Interviewer: The target is a BrnT family toxin from unclassified Elusimicrobiota.

Target sequence: MKTTFHQIAFEWDDHNIHKNWEKHKVKYTESEEVFLNNPVIVDIDKSKILYHEDRKIAYGETDGNRLIFIAFTIRNNKIRVVSSRDMSRKERRFYEDTKKAAGL

Starting nanobody, numbered sequentially: QVQLVESGGGSVQPGGSLRLSCVVSGYGSNILAMGWFRQVPGKGLEWVSGIRLRSGTTYYADSVKGRFTISQDNAKNTVYLQMNSLKPEDTAMYYCAALMRDPNTNWLHIYWGKGTQVTVSS

Backbone model:
């Protein structure tokens, strides 16, 4: 059986793998789905630039069409999820408007 | 690195016109769409208009349809927003944005300009 290599890899440890389920009821598998589904809209988390942290924001959907906001970093070519939660009302509007602008 | 520089903002009376420009540098063929957002003091960011660069397909928020026209000049790496019949409620900081597709991840990355102020008042 040939193994298909994925372009996207995740970094989970004991600290972060269950944190967002405990805090926000977002399973780590739901966070992974966001990055594997289309579209994923990525922006820079300007609120964290001042702390010398190269953090990014992802907006996307789970397989169940749940709208999720993810704060993440990339380390050693892997995605490290920092925070994953439902989008706010303003974030949902931004996400939908941005998809419309892209013809999606 | 992608850079977006807006120009063309200013002050006009109601009913007037302005043309905003956004010059894009530091990009390859990865830009899928460009557009304009605006922010009114005390309110959140509002999408105004977008254009898919390959097809030329244009999109408008309901609040600006029929008054604003988005267009592109690929030879100059420039996107324009022609704003006609301006109203006081169009007063805002206008931001150009670009959506770039990362060919490795297929993600859509957003890049922002610094903004240009549009003021419509008597």
């Amino acid at each position: 059986m040939k193994t298909t290599f994925h372009q996207i890899a995740f970094e989970w440890d004991d600290h972060n793998i269950h944190k967002n389920w405990e805090k926000h009821k977002v399973k780590y598998t739901e966070s992974e789905e966001v990055f594997l589904n289309n579209p994923v809209i990525v922006d820079i988390d300007k609120s964290k630039i001042l702390y010398h942290e190269d953090r990014k924001i992802a907006y996307g959907e789970t397989d169940g069409n749940r709208l999720i906001f993810i704060a993440f970093t990339i380390r050693n070519n892997k995605i490290r999820v920092v925070s994953s939660r439902d989008m706010s009302r303003k974030e949902r509007r931004f996400y939908e408007d941005t998809k419309k602008a892209a013809g999606l | 690195q992608v850079q977006l520089v807006e120009s063309g903002g200013g002050s006009v009376q109601p009913g007037g016109s302005l043309r905003l420009s956004c010059v894009v540098s530091g990009y390859g063929s990865n830009i899928l769409a460009m557009g304009w957002f605006r922010q009114v003091p005390g309110k959140g960011l509002e999408w105004v208009s977008g254009i898919r660069l390959r097809s030329g397909t244009t999109y408008y928020a309901d609040s600006v349809k029929g008054r604003f026209t988005i267009s592109q000049d690929n030879a100059k790496n420039t996107v324009y927003l022609q704003m006609n019949s301006l109203k006081p409620e169009d007063t805002a900081m206008y931001y150009c944005a670009a959506l770039m597709r990362d060919p490795n991840t297929n993600w859509l990355h957003i890049y922002w300009g610094k903004g240009t102020q549009v003021t419509v008042s008597s």

All structures and effects discussed here come from computer prediction, not measurement.

The first variant combines Y59E and N104S in the binder. What do the original residues touch?

Designer: Tyr59 in CDR2 grazes target Lys100, Ala101 and Gly103, while Asn104 in CDR3 has no steady partner. Predicted affinity rises, making this variant the reference. Glu59 forms a salt bridge with target Lys100, and Ser104 makes a backbone hydrogen bond with target His6. Either could account for the gain.

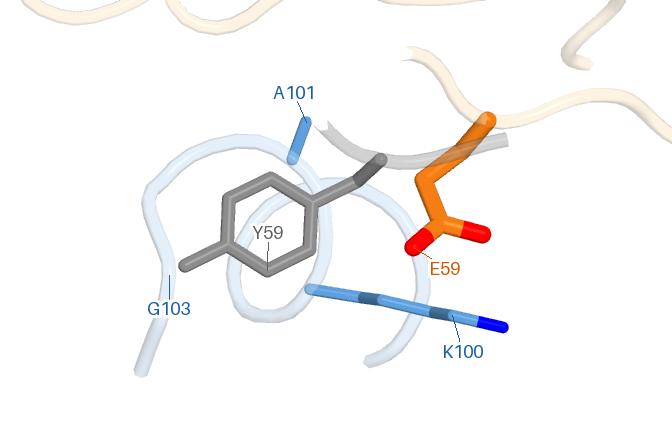
Y59E beside target Lys100, Ala101 and Gly103, with the old side chain gray, the new one orange and target residues blue. In every panel, a dashed line is a polar contact in that particular model; the text follows the consensus of the predictions, so the two can differ.

Interviewer: What about R52Y with N106D?

Designer: Arg52 in CDR2 hydrogen-bonds to the backbone of target Lys100 and lies against Ala101 and Gly103. Asn106 in CDR3 hydrogen-bonds to target Asn38. This variant scores below the reference. The binder shifts, Tyr52 retains only the Ala101 contact, and Asp106 hardly reaches Asn38. Losing both hydrogen bonds is a plausible cause.

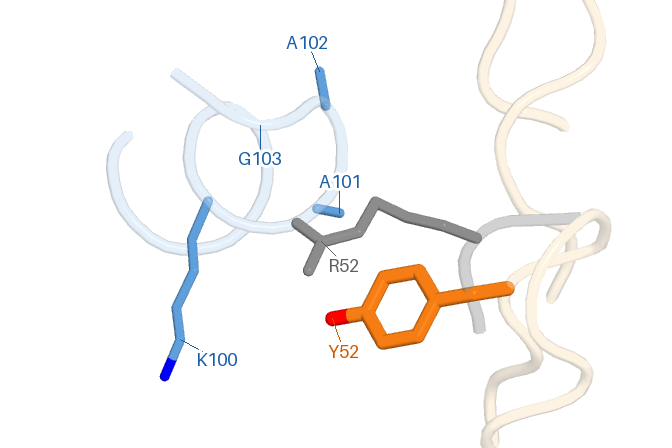
R52Y with target Lys100, Ala101, Ala102 and Gly103.

Interviewer: And T105D with H109K, both in CDR3?

Designer: Thr105 rests on target His6, and His109 on target Val42. Predicted affinity falls sharply. Asp105 only brushes His6, Lys109 moves to target Ile41, and the hydrogen bond from binder Asn106 disappears. Charged side chains may suit these packing positions poorly.

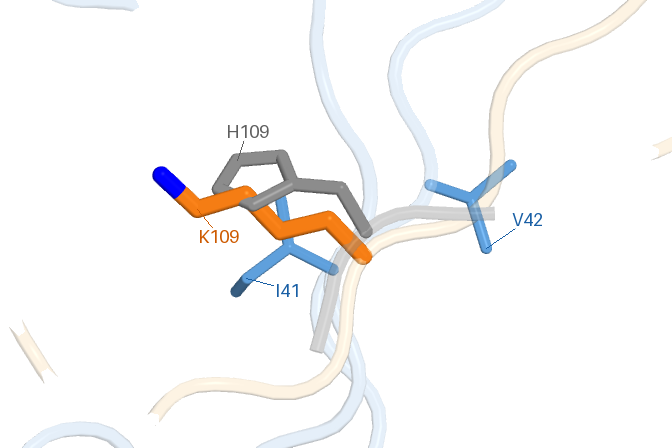
H109K with target Ile41 and Val42.

Interviewer: How does N106L with I110R fare?

Designer: Asn106 bonds to target Asn38. Ile110 in CDR3 pairs its backbone with target Val42 and packs against Asp43 and Phe94. The variant is expected to be a much weaker binder, and no reliable pose emerges. Leucine cannot make the side-chain hydrogen bond, and arginine brings a long, charged group to a partly hydrophobic site, so either could be responsible.

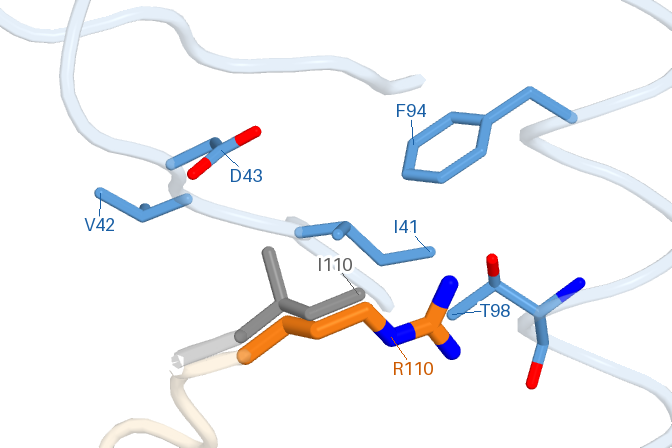
I110R laid onto the earlier design's pose, near target Ile41, Val42, Asp43 and Phe94.

Interviewer: What happens with W107P and L108Y?

Designer: Trp107 in CDR3 sits among target Phe35, Val40, Val42, Phe72 and Ile79. Leu108 touches target Ile41 and forms backbone hydrogen bonds with Val40 and Val42. Predicted affinity decreases steeply, and the pose shifts. Tyr108 keeps those bonds and adds target Pro39 and Leu104, but Pro107 touches only target Phe5. Emptying the tryptophan's hydrophobic pocket is the likelier cost.

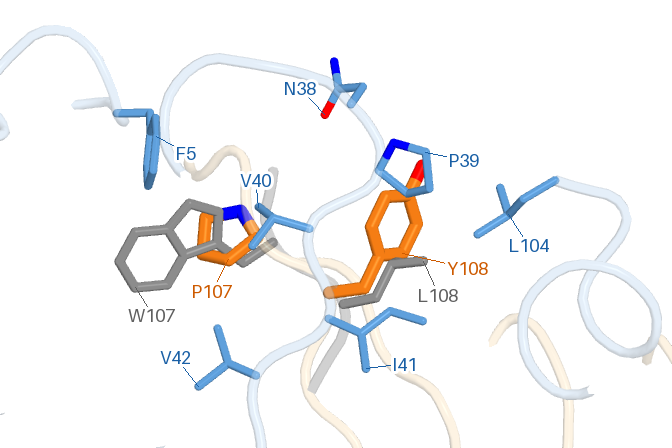
W107P and L108Y with target Phe5, Pro39, Val40, Ile41, Val42 and Leu104.

Interviewer: Next comes T105N with I110L.

Designer: Thr105 contacts target His6, while Ile110 meets target Val42, Asp43 and Phe94. The pair is predicted to diminish binding. Leu110 preserves the same contacts, whereas Asn105 leaves His6 and skims target Phe5. That points toward position 105, although leucine's different branching could also matter.

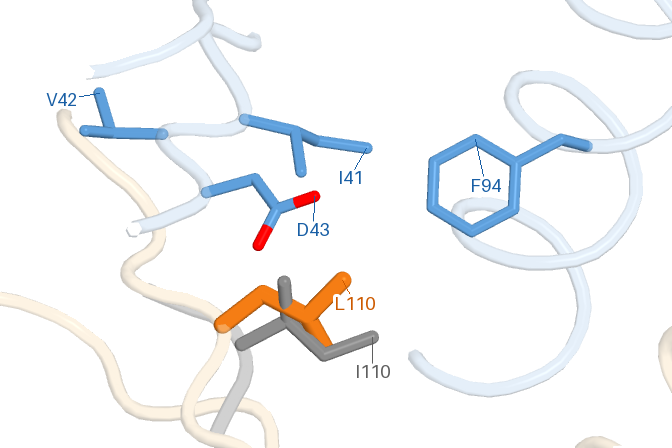
I110L with target Ile41, Val42, Asp43 and Phe94.

Interviewer: What do E59Q and L108R do?

Designer: Glu59 holds the salt bridge to target Lys100, and Leu108 lies along target Val40, Ile41 and Val42. The variant scores far below the reference. Neutral Gln59 trades the salt bridge for a hydrogen bond to the lysine's backbone. Arg108 pairs its backbone with target Pro39 and Ile41, and binder Trp107 loses target Val40 and Val42. The loop has slipped along the target's strand, which probably adds to the cost of the lost charge pair.

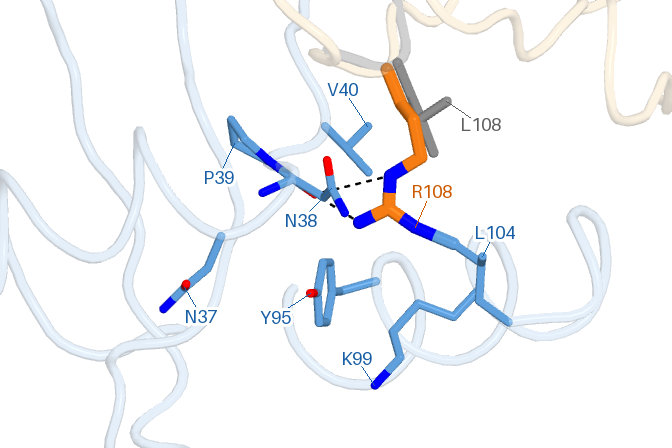
L108R with target Asn38, Pro39, Val40 and Leu104.

Interviewer: And L99Q together with W107F?

Designer: Leu99 in CDR3 packs against Thr98 and Ala102 on a target helix, and Trp107 fills the hydrophobic pocket. Predicted affinity drops heavily, with no dependable pose to inspect. Phenylalanine may be too small for the pocket, and glutamine too polar for the helix contact, but their effects cannot be separated.

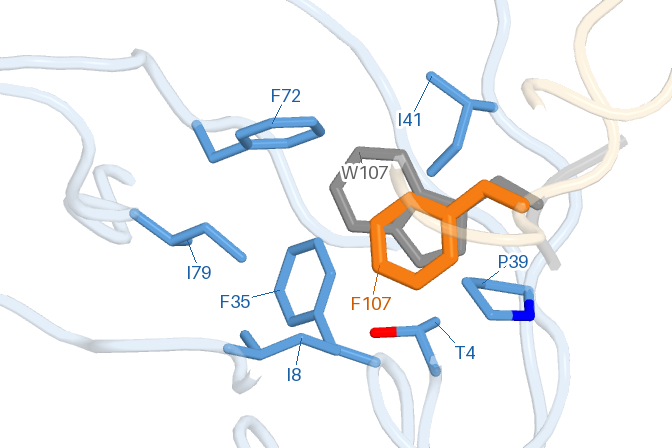
W107F with target Ile8, Phe35, Phe72 and Ile79.

Interviewer: How about L108F with I110Y?

Designer: Both original residues pair with the target's strand, with Leu108 touching target Ile41 and Ile110 touching target Asp43 and Phe94. A much weaker binder is expected, again without a trustworthy pose. One or both rings may crowd the interface.

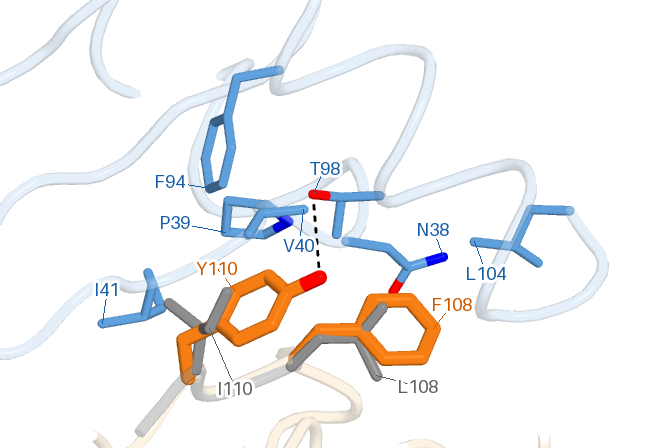
L108F and I110Y with target Pro39, Val40, Ile41, Phe94 and Leu104.

Interviewer: What if L108F comes with S104E?

Designer: Leu108 rests on target Ile41, and Ser104 has its backbone bond to target His6. Predicted affinity increases, and this becomes the reference. Phe108 keeps the strand pairing and spreads across target Pro39, Ile41 and Leu104. Glu104 gives up the His6 bond and just grazes target Phe5. The broader hydrophobic contact is a likely contributor, and it suggests that Tyr110 is the main problem in the previous variant.

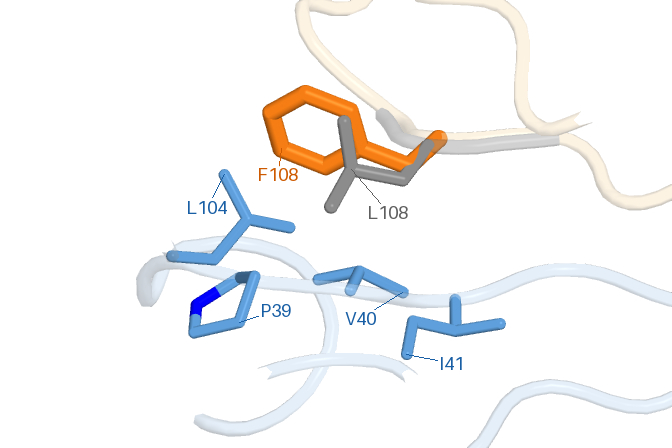
L108F with target Pro39, Val40, Ile41 and Leu104.

Interviewer: From there, what do E104Y and F108L do?

Designer: Glu104 is only just in reach of target Phe5, while Phe108 covers target Pro39, Ile41 and Leu104. The pair is predicted to diminish binding greatly. Leu108 loses target Leu104, Tyr104 merely brushes target Thr4, and binder Ala33 and Trp47 lose contacts with the helix. Reduced packing may contribute, as may removal of the glutamate.

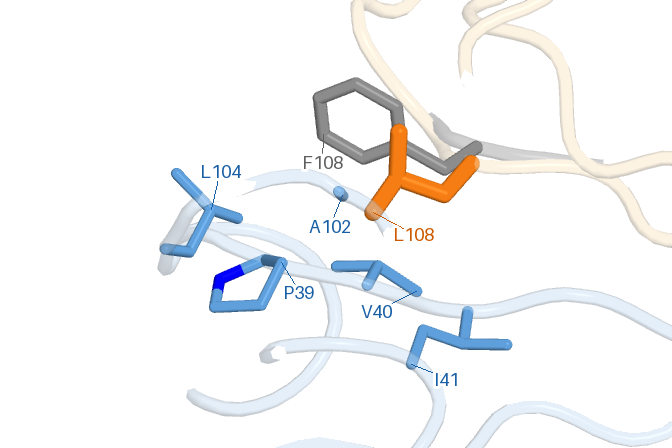
F108L with target Pro39, Val40, Ile41 and Leu104.

Interviewer: And E59D with F108Y?

Designer: Glu59 lies against target Lys100, and Phe108 covers the same hydrophobic patch. This variant scores below the reference, though the contacts do not explain why. Asp59 forms a salt bridge with Lys100, and Tyr108 keeps the ring's contacts while adding target Val40.

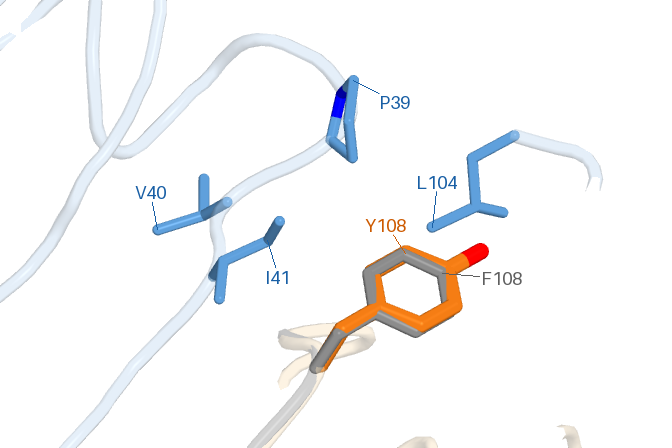
F108Y with target Pro39, Val40, Ile41 and Leu104.

Interviewer: What follows from R52E and E104L?

Designer: Arg52 bonds to the backbone of target Lys100 and touches Ala102 and Gly103. Glu104 skims target Phe5. Predicted affinity falls a long way. Glu52 scarcely touches target Ala101, binder Leu104 finds no steady partner, and the pose shifts, taking Trp107 off several pocket residues. Arginine can donate hydrogen bonds to exposed carbonyls at a helix end, which glutamate cannot, so that loss may unsettle the binder.

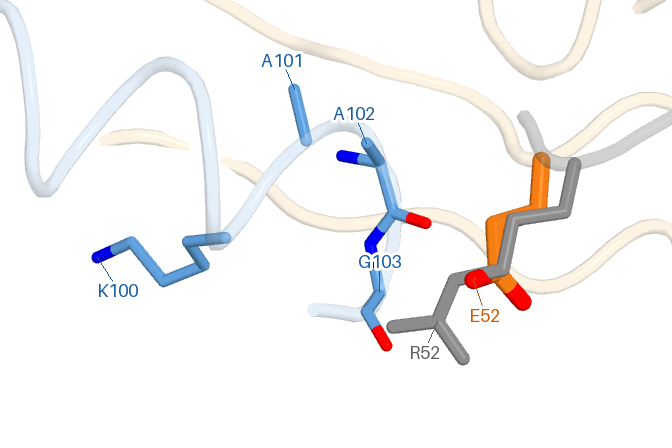
R52E with target Lys100, Ala101, Ala102 and Gly103.

Interviewer: What about G28T and M100V?

Designer: Neither Gly28 in CDR1 nor Met100 in CDR3 contacts the target steadily. The variant is expected to be a stronger binder and takes over as the reference. The new residues make no steady contacts either, so the interface offers no explanation. These beta-branched side chains might restrain the loops, but that is conjecture.

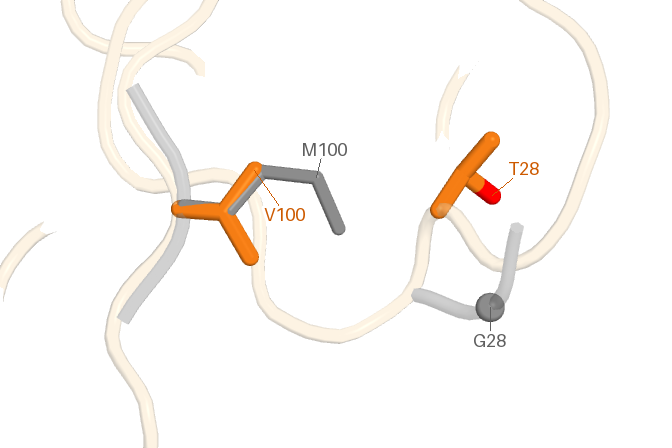
G28T and M100V, with no target residue close enough to be drawn.

Interviewer: How does F108L with H109D compare?

Designer: In this reference, Phe108 touches target Pro39 and Leu104, and His109 rests on target Val42. Predicted affinity decreases markedly. Leu108 switches its backbone pairing from target Val40 and Val42 to Pro39 and Ile41, and Asp109 makes little contact. The loop has slipped again, perhaps because the smaller side chains hold it less well.

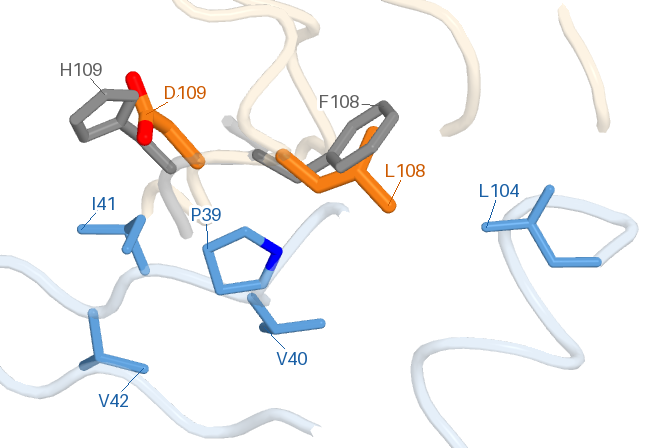
F108L and H109D with target Pro39, Val40, Ile41, Val42 and Leu104.

Interviewer: And L99G with F108N?

Designer: Leu99 packs against target Thr98, and Phe108 against target Pro39 and Leu104. The variant scores far below the reference. Gly99 only grazes target Ala102, while Asn108 still touches Leu104 but adopts the slipped backbone pairing. Removing two hydrophobic side chains probably loosens the fit to both helix and strand.

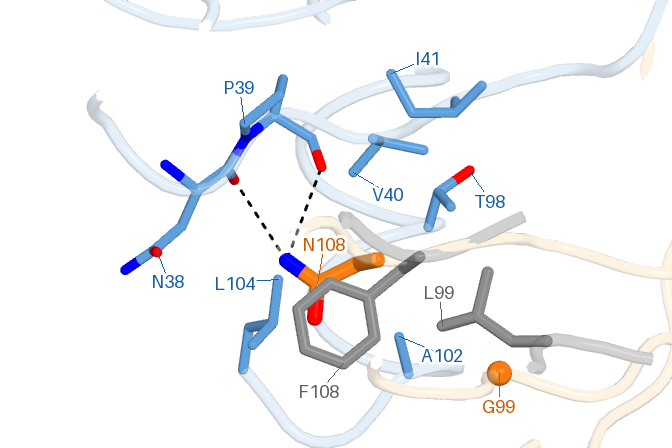
L99G and F108N with target Pro39, Val40, Ile41, Thr98, Ala102 and Leu104.

Interviewer: What happens when L32R accompanies F108L?

Designer: Leu32 in CDR1 touches target Ala102 and Leu104, and Phe108 touches target Pro39 and Leu104. Predicted affinity is essentially unchanged, so the reference stays. Leu108 keeps the usual strand pairing without the ring's packing, while Arg32 hydrogen-bonds to the backbone of target Ala102. That bond may offset the lost packing, or the ring may matter less than it seemed.

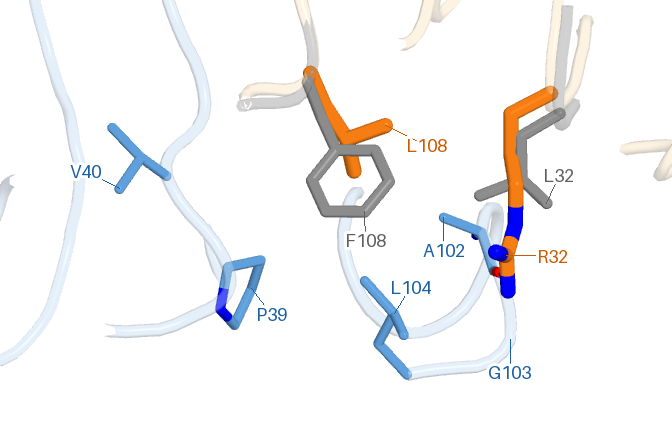
L32R and F108L with target Pro39, Val40, Ala102, Gly103 and Leu104.

Interviewer: And F108L with H109N?

Designer: Phe108 again starts on target Pro39 and Leu104, with His109 on target Val42. This combination is predicted to diminish binding severely. Leu108 keeps the strand pairing and touches target Pro39 and Ile41, but Asn109 barely reaches Val42, and several helix contacts disappear. Since F108L is tolerated alongside L32R, losing the histidine is a reasonable suspect, though no variant tests it alone.

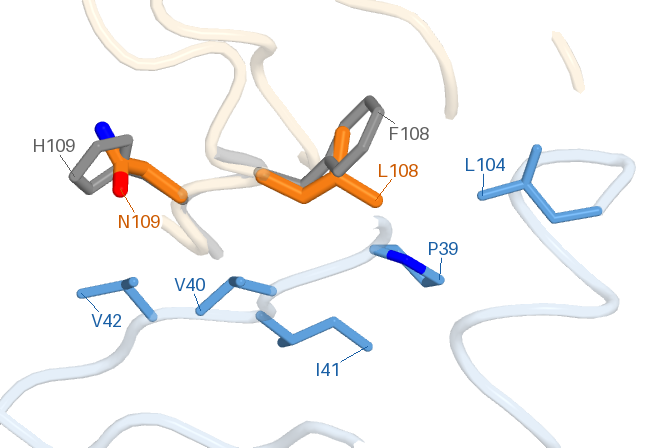
F108L and H109N with target Pro39, Val40, Ile41, Val42 and Leu104.

Interviewer: Which design comes out best overall?

Designer: The one carrying G28T, Y59E, M100V, N104E and L108F. It has a confidently modelled interface and is expected to be a much stronger binder than the starting nanobody.

Final sequence: QVQLVESGGGSVQPGGSLRLSCVVSGYTSNILAMGWFRQVPGKGLEWVSGIRLRSGTTEYADSVKGRFTISQDNAKNTVYLQMNSLKPEDTAMYYCAALVRDPETNWFHIYWGKGTQVTVSS

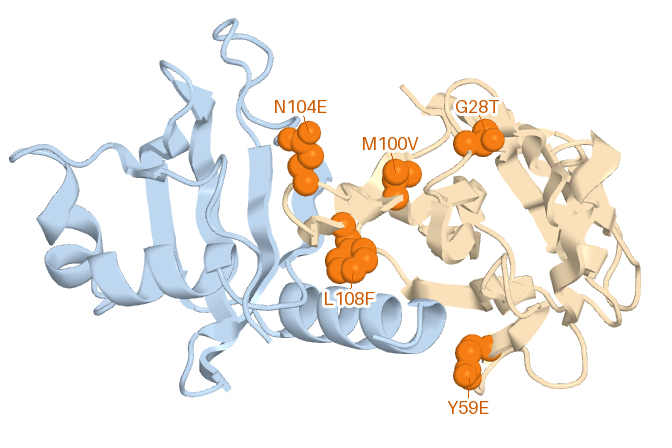
The final complex, with the target pale blue, the binder pale orange and side chains that differ from the start as orange spheres.

Interviewer: What does this target want from a binder?

Designer: The predictions favor a CDR3 whose backbone at positions 108 and 110 pairs with target Val40 and Val42. Trp107 fills the neighboring hydrophobic pocket, and Asn106 hydrogen-bonds to target Asn38. Phenylalanine is favored at 108, although leucine serves alongside Arg32. Histidine at 109 covers target Val42, and a compact hydrophobic isoleucine at 110 meets target Phe94.

Along the target's helix, they favor Arg52 donating hydrogen bonds to the backbone, Glu59 beside target Lys100, and hydrophobic Leu99 against target Thr98. Framework Phe37, Trp47 and Trp112 also contact this helix, but no variant tests them.

The predictions argue against shrinking Trp107, putting long or bulky residues at 110, placing arginine or asparagine at 108, and replacing Arg52, Leu99, Thr105, Asn106 or His109 with the residues tried. Every substitution comes paired with another, so these preferences for individual positions remain inferences.